Nanobody substitutions at a site on Bacteroidota dephospho-CoA kinase

This site on dephospho-CoA kinase from Bacteroidota posed a problem of mixed chemistry. Acidic and basic side chains lay among nonpolar patches and exposed backbone, so a binder had to cover the nonpolar surface while compensating the polar groups for the water they lost. The binder was a 115-residue nanobody. All structures and effects on binding described here were computed, and experiments would be needed to confirm them.

Target sequence: MLKVGITGGIGSGKSVVCQVFQTLGIPVFNADDAARYLMEHDAGVIASVKNLFGDDIYANNKPNRERIAELVFSNNILLQGLNAVMHPATIQYGKDWMLQQTTPYVIKEAAIFFESGSYKEMDVMVGVYAPREIRLQRALKRSGVSEAKILERMANQMNEEEKMSRCDYVIHNDDKTAIIPQVMELHHRFLNVRKA

Starting nanobody: QVQLQESGGGLVQPGGSLRLSCAASGSIFSEYNLGWYRQPPGKQREWVATIHPDGSTFYADSVKGRFAISRDNAKNTVYLQMNDLKPEDTAVYYCNALRPLRESWGQGTQVTVSS

This is the structural model for those sequences.
């Protein structure tokens, strides 16, 4: 079973690309969805998050995500503490998920594959790329977050062009190149990868 | 596995130009992502430029507009055209070839930009 990582920065359209693969019947693991699930259901994660933010960060077994985001925005020590809890838990959950799949290949979707080192567990890396101006405009339309905040998030991520240079394949999502033909080409390539 | 050999390094004055070449032998060259990295004196190796099989190019911010990567699949060669060279471009330049499950590096070629 081939393990395919799909990455891309804020505004690249990574999720849209992954949805096309899902329509083809390919299982996709989303690290953000996994993190949300673990914060709600994993006892070890819940205990660690409560230790960082206080027991009252949870109500009715659900974390106050807006409050957590607010606290980590203004406190880099809390952000680092949260990441130290979530990265290992998400990685292990993703490994367990992949062991249950029976398709010719599977997809793991994450924005921080290279920053976290999780790309090392993939057989193939695919980048979803759009030029910076397009990514910024898309991020502004999609969220109520200020331009300054989006630019700060972009500056804290690995350089997008360097990230793409480290990917085996790149899907261009730049409003000039159709996504579906590019996904179909990679899909056929991944189905035809033989264990040599 | 592909074997890589860089050439074209040397001493050049600031504002000058130099063209690096990297010849490949072995596997099917046309399927590789080809790139250039550099290691400045006393610093870690850093990414410079990459060209994918579809012709897409990516550049580090420090070289964008001054350097151009290209490939000639008939000659199994990747090039780095370096224009408007600056003293901070002084480094050993390495060729890199990437394909799923495989990565290869050249031995490096010295570029020195000095008055």

Residues were numbered sequentially along each chain, without an antibody numbering scheme. Every substitution was made in the nanobody, and each variant was built from and compared with the current lead, meaning the best design up to that point.

Round 1 made F58N in CDR2, replacing a phenylalanine that lay against target Y129, E161, M164 and V170. The variant ranked far worse than the starting design. It could not be placed reliably on the target, so its contacts were unknown. A small polar amide was probably poor cover for this largely nonpolar patch.

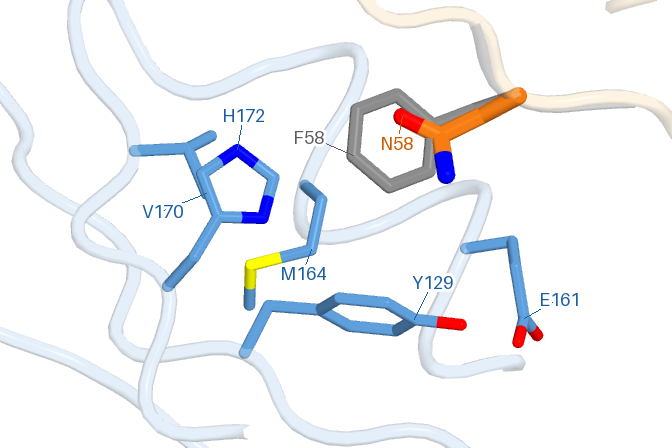
F58N laid onto the earlier pose, with the old side chain in gray, the new one in orange and target Y129, E161, M164 and V170 in blue. Throughout, dashed lines are the polar contacts of just the one model drawn; a bond that most other predictions lack is treated as absent in the text.

In round 2, R99G removed a CDR3 arginine that only grazed target D168. Predicted binding was greatly reduced, and no dependable complex emerged. So slight a contact did not explain the loss; glycine may have made the loop too flexible to hold its neighbors in position.

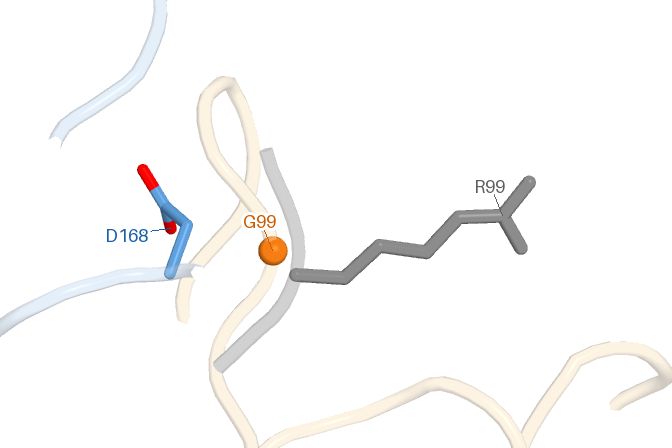
R99G laid onto the earlier pose, beside target D168.

Round 3 combined S56T and F58Q in CDR2. The serine had hydrogen-bonded to target H172, and the phenylalanine had covered the patch around target M164. The pair scored far below the current lead, with no trustworthy binding geometry. Another amide in place of the ring was a plausible cause, although the threonine's share could not be separated.

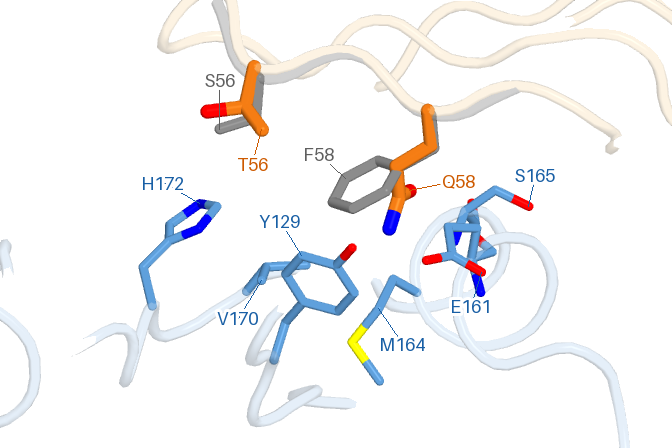
S56T and F58Q laid onto the earlier pose, with target Y129, M164, V170 and H172.

Round 4 tested N33E in CDR1, where asparagine hydrogen-bonded to the backbone of target C167 and D168. The substitution was predicted to impair binding severely, and the nanobody's placement became uncertain. Glutamate is longer and cannot donate hydrogen bonds as an amide does, and its charge probably sat badly near backbone carbonyls and the acidic target D168.

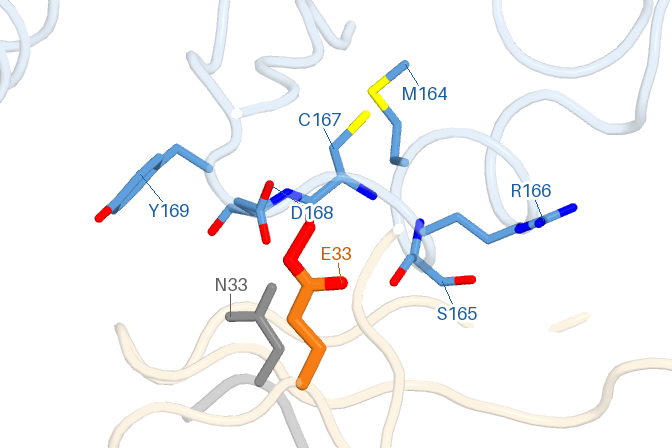
N33E beside the target stretch from M164 to Y169.

Round 5 paired F58M with L98A, changing the ring on the target M164 patch and a CDR3 leucine that rested on target R166. This variant ranked far worse and gave no reliable model of the complex. Both positions stayed nonpolar, but methionine lacks a flat face and alanine has little reach, so either could have weakened the packing.

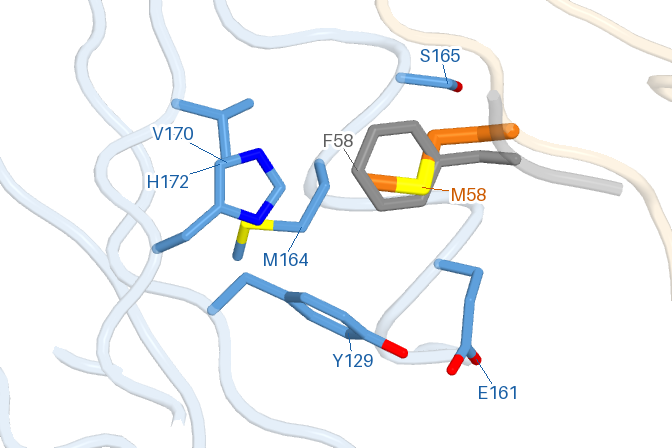
F58M among target Y129, E161, M164 and V170.

In round 6, D54Y replaced a CDR2 aspartate that made only marginal contact with target H172. The variant ranked better and became the current lead. The tyrosine lay against target E185 and hydrogen-bonded to both E185 and R189 on the same helix. The gain could have come from these contacts, from removing a negative charge near E185, or from both.

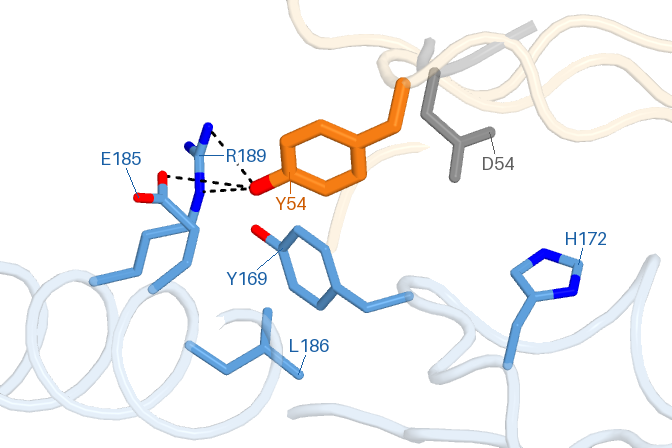
D54Y with target Y169, H172, E185 and R189.

Round 7 made F58L in the design now carrying Y54, exchanging the ring that met target Y129, E161, M164 and V170 for a branched aliphatic group. Predicted binding was sharply reduced, and no pose could be assigned with confidence. Hydrophobicity alone appeared insufficient here, which suggested that the size and flat shape of phenylalanine mattered.

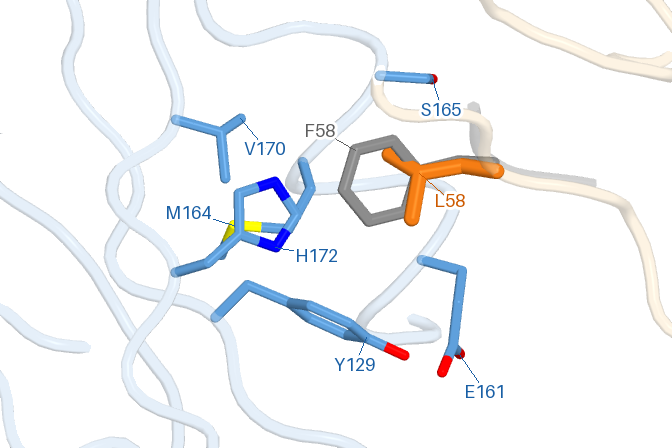
F58L with target Y129, E161, M164 and V170.

Round 8 brought together I28D in CDR1 and R99H in CDR3. The isoleucine had no consistent contact with the target, and the arginine just brushed target D168. The pair was predicted to improve binding, and both were carried forward. D28 and H99 engaged the target no more than their predecessors had, but nanobody E31 gained a salt bridge to target R189, and nanobody L101 regained its starting contact with target D123. The benefit may have come indirectly through loop positioning, and neither substitution could be credited alone.

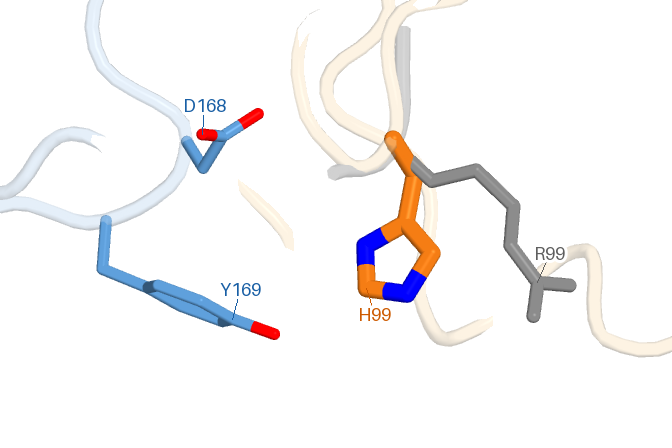
R99H near target D168 and Y169.

Round 9 tried L98F, enlarging the leucine that leaned on target R166. It scored far below the current lead. The phenylalanine still met R166, and nanobody H52 picked up packing on target S165 while losing it on Y169. The salt bridge from nanobody E31 to target R189 disappeared, as did the contact of nanobody L101 with target D123. The rigid ring probably fitted only by displacing other parts of the interface.

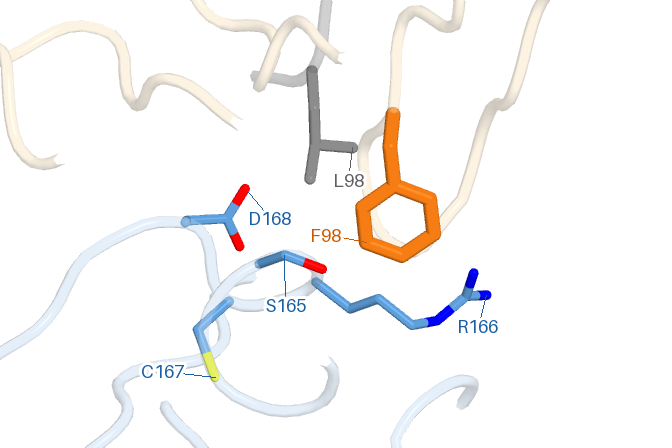
L98F beside target S165, R166, C167 and D168.

In round 10, T50H and H52M were made together in CDR2. The threonine had sat against target S165, while the histidine had hydrogen-bonded to the backbone of target M164 and C167 and touched Y169 and V170. The result ranked far worse, without a credible bound arrangement. Methionine could not supply those hydrogen bonds, and a ring at position 50 may have been crowded, but the two effects were not separated.

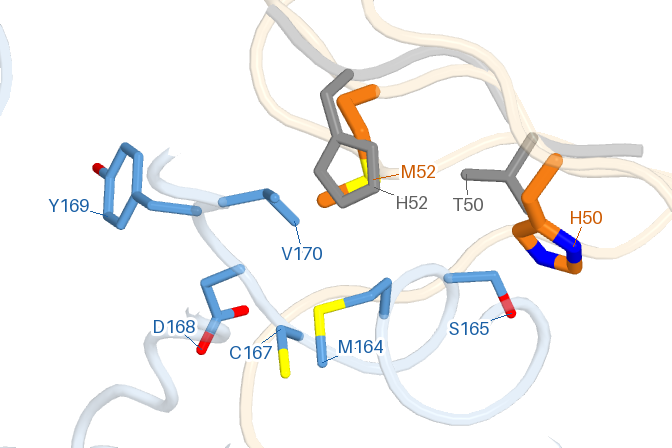
T50H and H52M with target M164, S165, C167, Y169 and V170.

Round 11 combined E31D, at the glutamate paired with target R189, and T50L, at the threonine against target S165. Predicted binding was much reduced, and the complex was too uncertain for contacts to be read. The shorter aspartate might have fallen short of the arginine, or leucine might have been too bulky beside the serine.

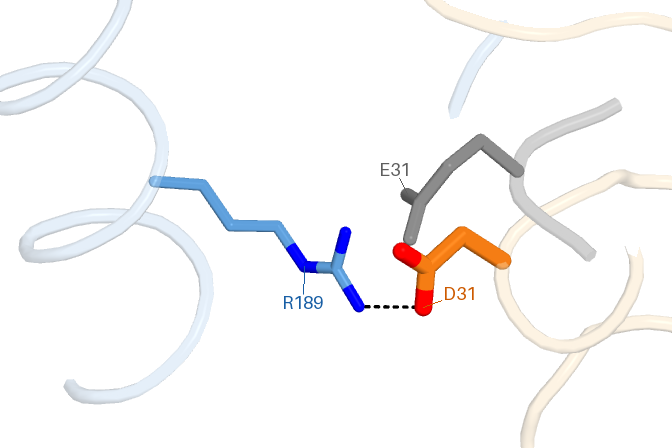
E31D and target R189.

Round 12 made N33T and L101Y. In the current lead, the asparagine hydrogen-bonded to the backbone of target S165 and C167. The CDR3 leucine lay against target D123, M125 and D168, and its own backbone bonded to D168. The variant ranked far worse. T33 bonded to the backbone of target D168 instead, and Y101 kept only the packing on D123. Both positions had given up earlier interactions, so either could have been responsible.

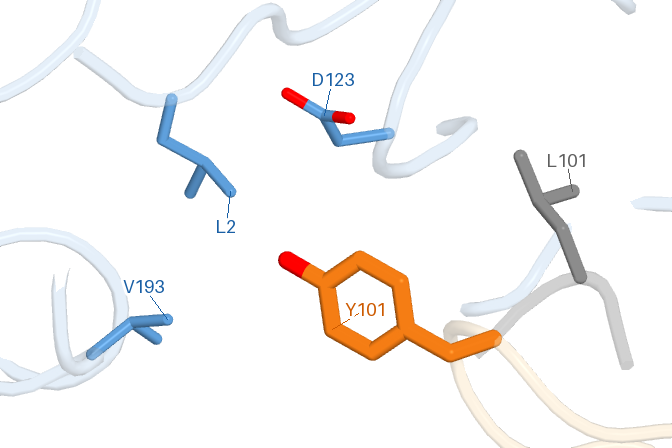
L101Y with the old binder laid onto the new pose, near target L2, D123 and V193.

In round 13, S56Q altered the serine that touched and hydrogen-bonded to target H172, and L98M altered the leucine on target R166. Together they scored far below the current lead. Both new residues kept those partners. Nanobody N33 traded a backbone bond to target S165 for one to D168, while nanobody W47 gained a hydrogen bond to target S165 and nanobody P100 reached target Y169. These shifts did not readily explain so large a drop.

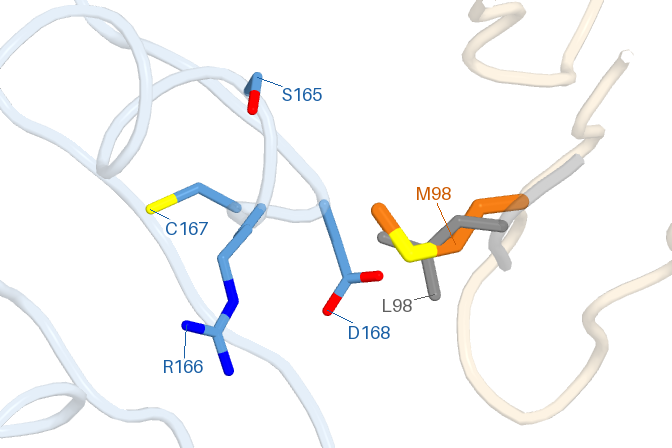
L98M with target S165, R166, C167 and D168.

Round 14 introduced P100R in CDR3, where proline had only skimmed target D123, V124 and D168. Predicted binding was improved, and this variant became the current lead. The arginine packed against target V124 and V193, its backbone hydrogen-bonded to target D168, and nanobody P53 gained contact with target Y169. The long aliphatic stem of arginine probably suited the valines, and replacing proline also freed a backbone NH and may have let the loop settle closer.

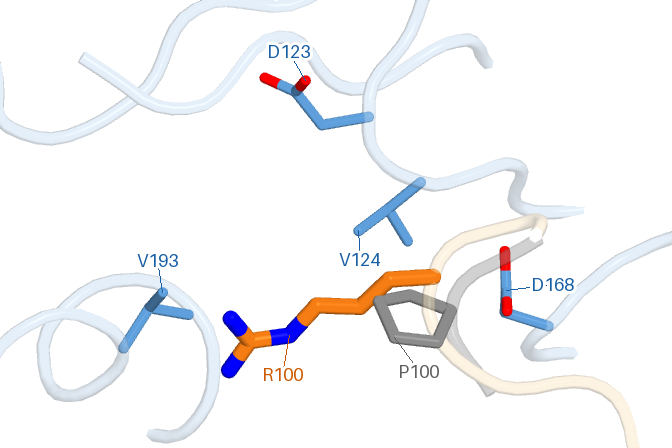
P100R among target D123, V124, D168 and V193.

Round 15 tested F58Y, adding a hydroxyl to the ring seated on target Y129, E161, M164 and V170. The change was predicted to impair binding greatly. Tyrosine formed a hydrogen bond to target H172 but no longer touched V170. Nanobody P53 also lost target Y169, and nanobody R100 lost target V193. Accommodating the hydroxyl probably shifted the ring and cost more in packing than the new bond returned.

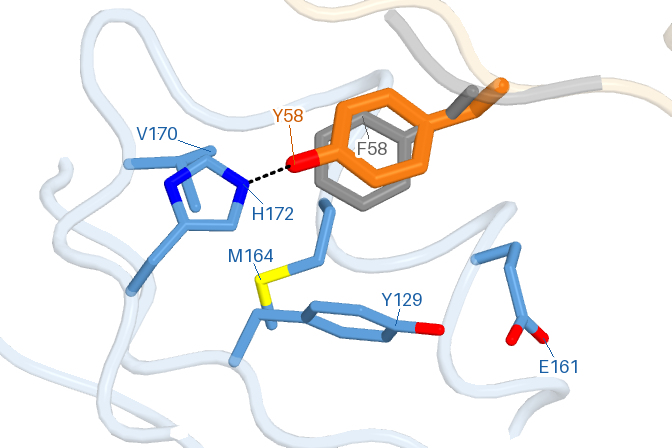
F58Y with target Y129, E161, M164, V170 and H172.

Round 16 made L98M alone, at a leucine now touching target R166 and D168. Predicted binding was essentially unchanged, and the current lead kept its leucine. Methionine preserved those contacts and added target C167, probably because its flexible chain could adapt where phenylalanine could not. This pointed to S56Q as the likelier liability in round 13, although the background had since acquired R100.

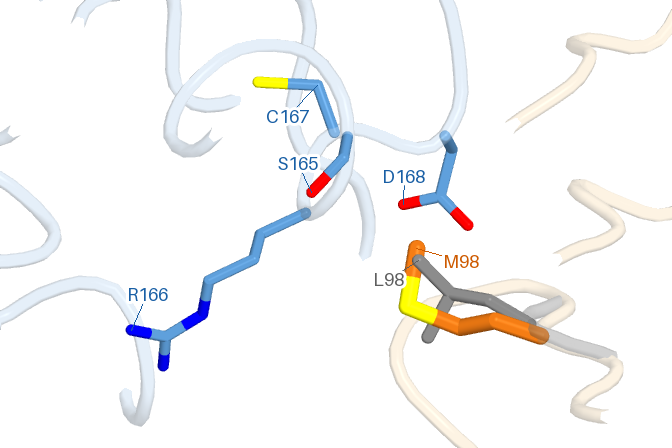
L98M beside target R166, C167 and D168.

In round 17, Y54G removed the tyrosine that lay against target Y169, E185 and R189 and hydrogen-bonded to E185 and R189. The variant ranked about the same, so Y54 stayed. Glycine made no lasting contact with the target, which implied that the tyrosine's interactions added little net benefit. The gain in round 6 may therefore have come mainly from losing the aspartate.

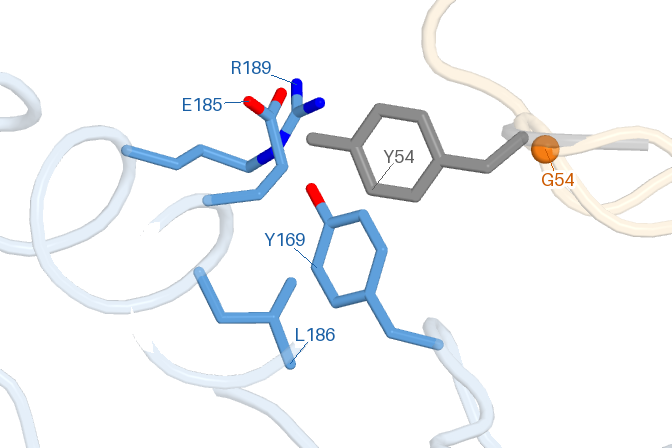
Y54G with target Y169, E185, L186 and R189.

Round 18 made T50Y at the threonine adjoining target S165. It scored far below the current lead. Tyrosine still met S165, but nanobody N33 moved its backbone bond from that residue to target D168, and nanobody P53 and S56 lost packing on target Y169 and H172, respectively. Nanobody R100 gained a bond to the backbone of target R194. The large ring probably pushed the surrounding interface out of register.

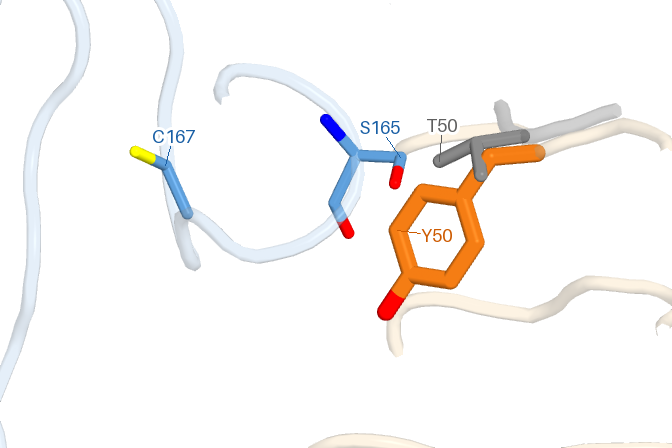
T50Y beside target S165 and C167.

The best design overall came from round 14 and carried I28D, D54Y, R99H and P100R. It ranked far better than the starting nanobody, and its interface was predicted with confidence.

Final nanobody: QVQLQESGGGLVQPGGSLRLSCAASGSDFSEYNLGWYRQPPGKQREWVATIHPYGSTFYADSVKGRFAISRDNAKNTVYLQMNDLKPEDTAVYYCNALHRLRESWGQGTQVTVSS

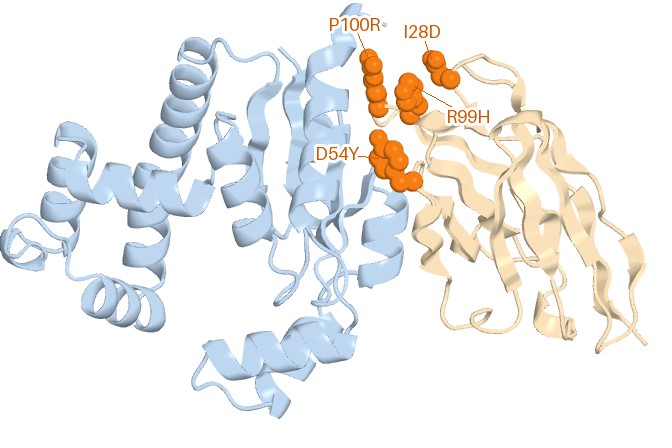
The whole final complex, with the target in pale blue, the nanobody in pale orange and the side chains changed by I28D, D54Y, R99H and P100R as orange spheres.

The predictions favored a binder with phenylalanine at position 58, covering target Y129, E161, M164 and V170; even leucine and tyrosine were poor replacements. They favored keeping N33 and H52, whose polar side chains bonded to the target backbone between M164 and C167, although H52 was never changed alone. Small residues appeared to suit position 50, against target S165, and position 56, against target H172. Framework W47 packed on target E161, E162 and S165 but was not varied.

In CDR3, the predictions favored leucine or methionine at position 98 against target R166, and arginine over proline at position 100 toward target V124 and V193. The best design also kept L101 along target M122 to M125 and E31 paired with target R189, though neither was tested singly. Position 54 accepted tyrosine or glycine and seemed mainly to benefit from having no acid near target E185. The changes to avoid, on these predictions, were large rings at positions 50 and 98, glutamate at 33, glycine at 99 and probably glutamine at 56.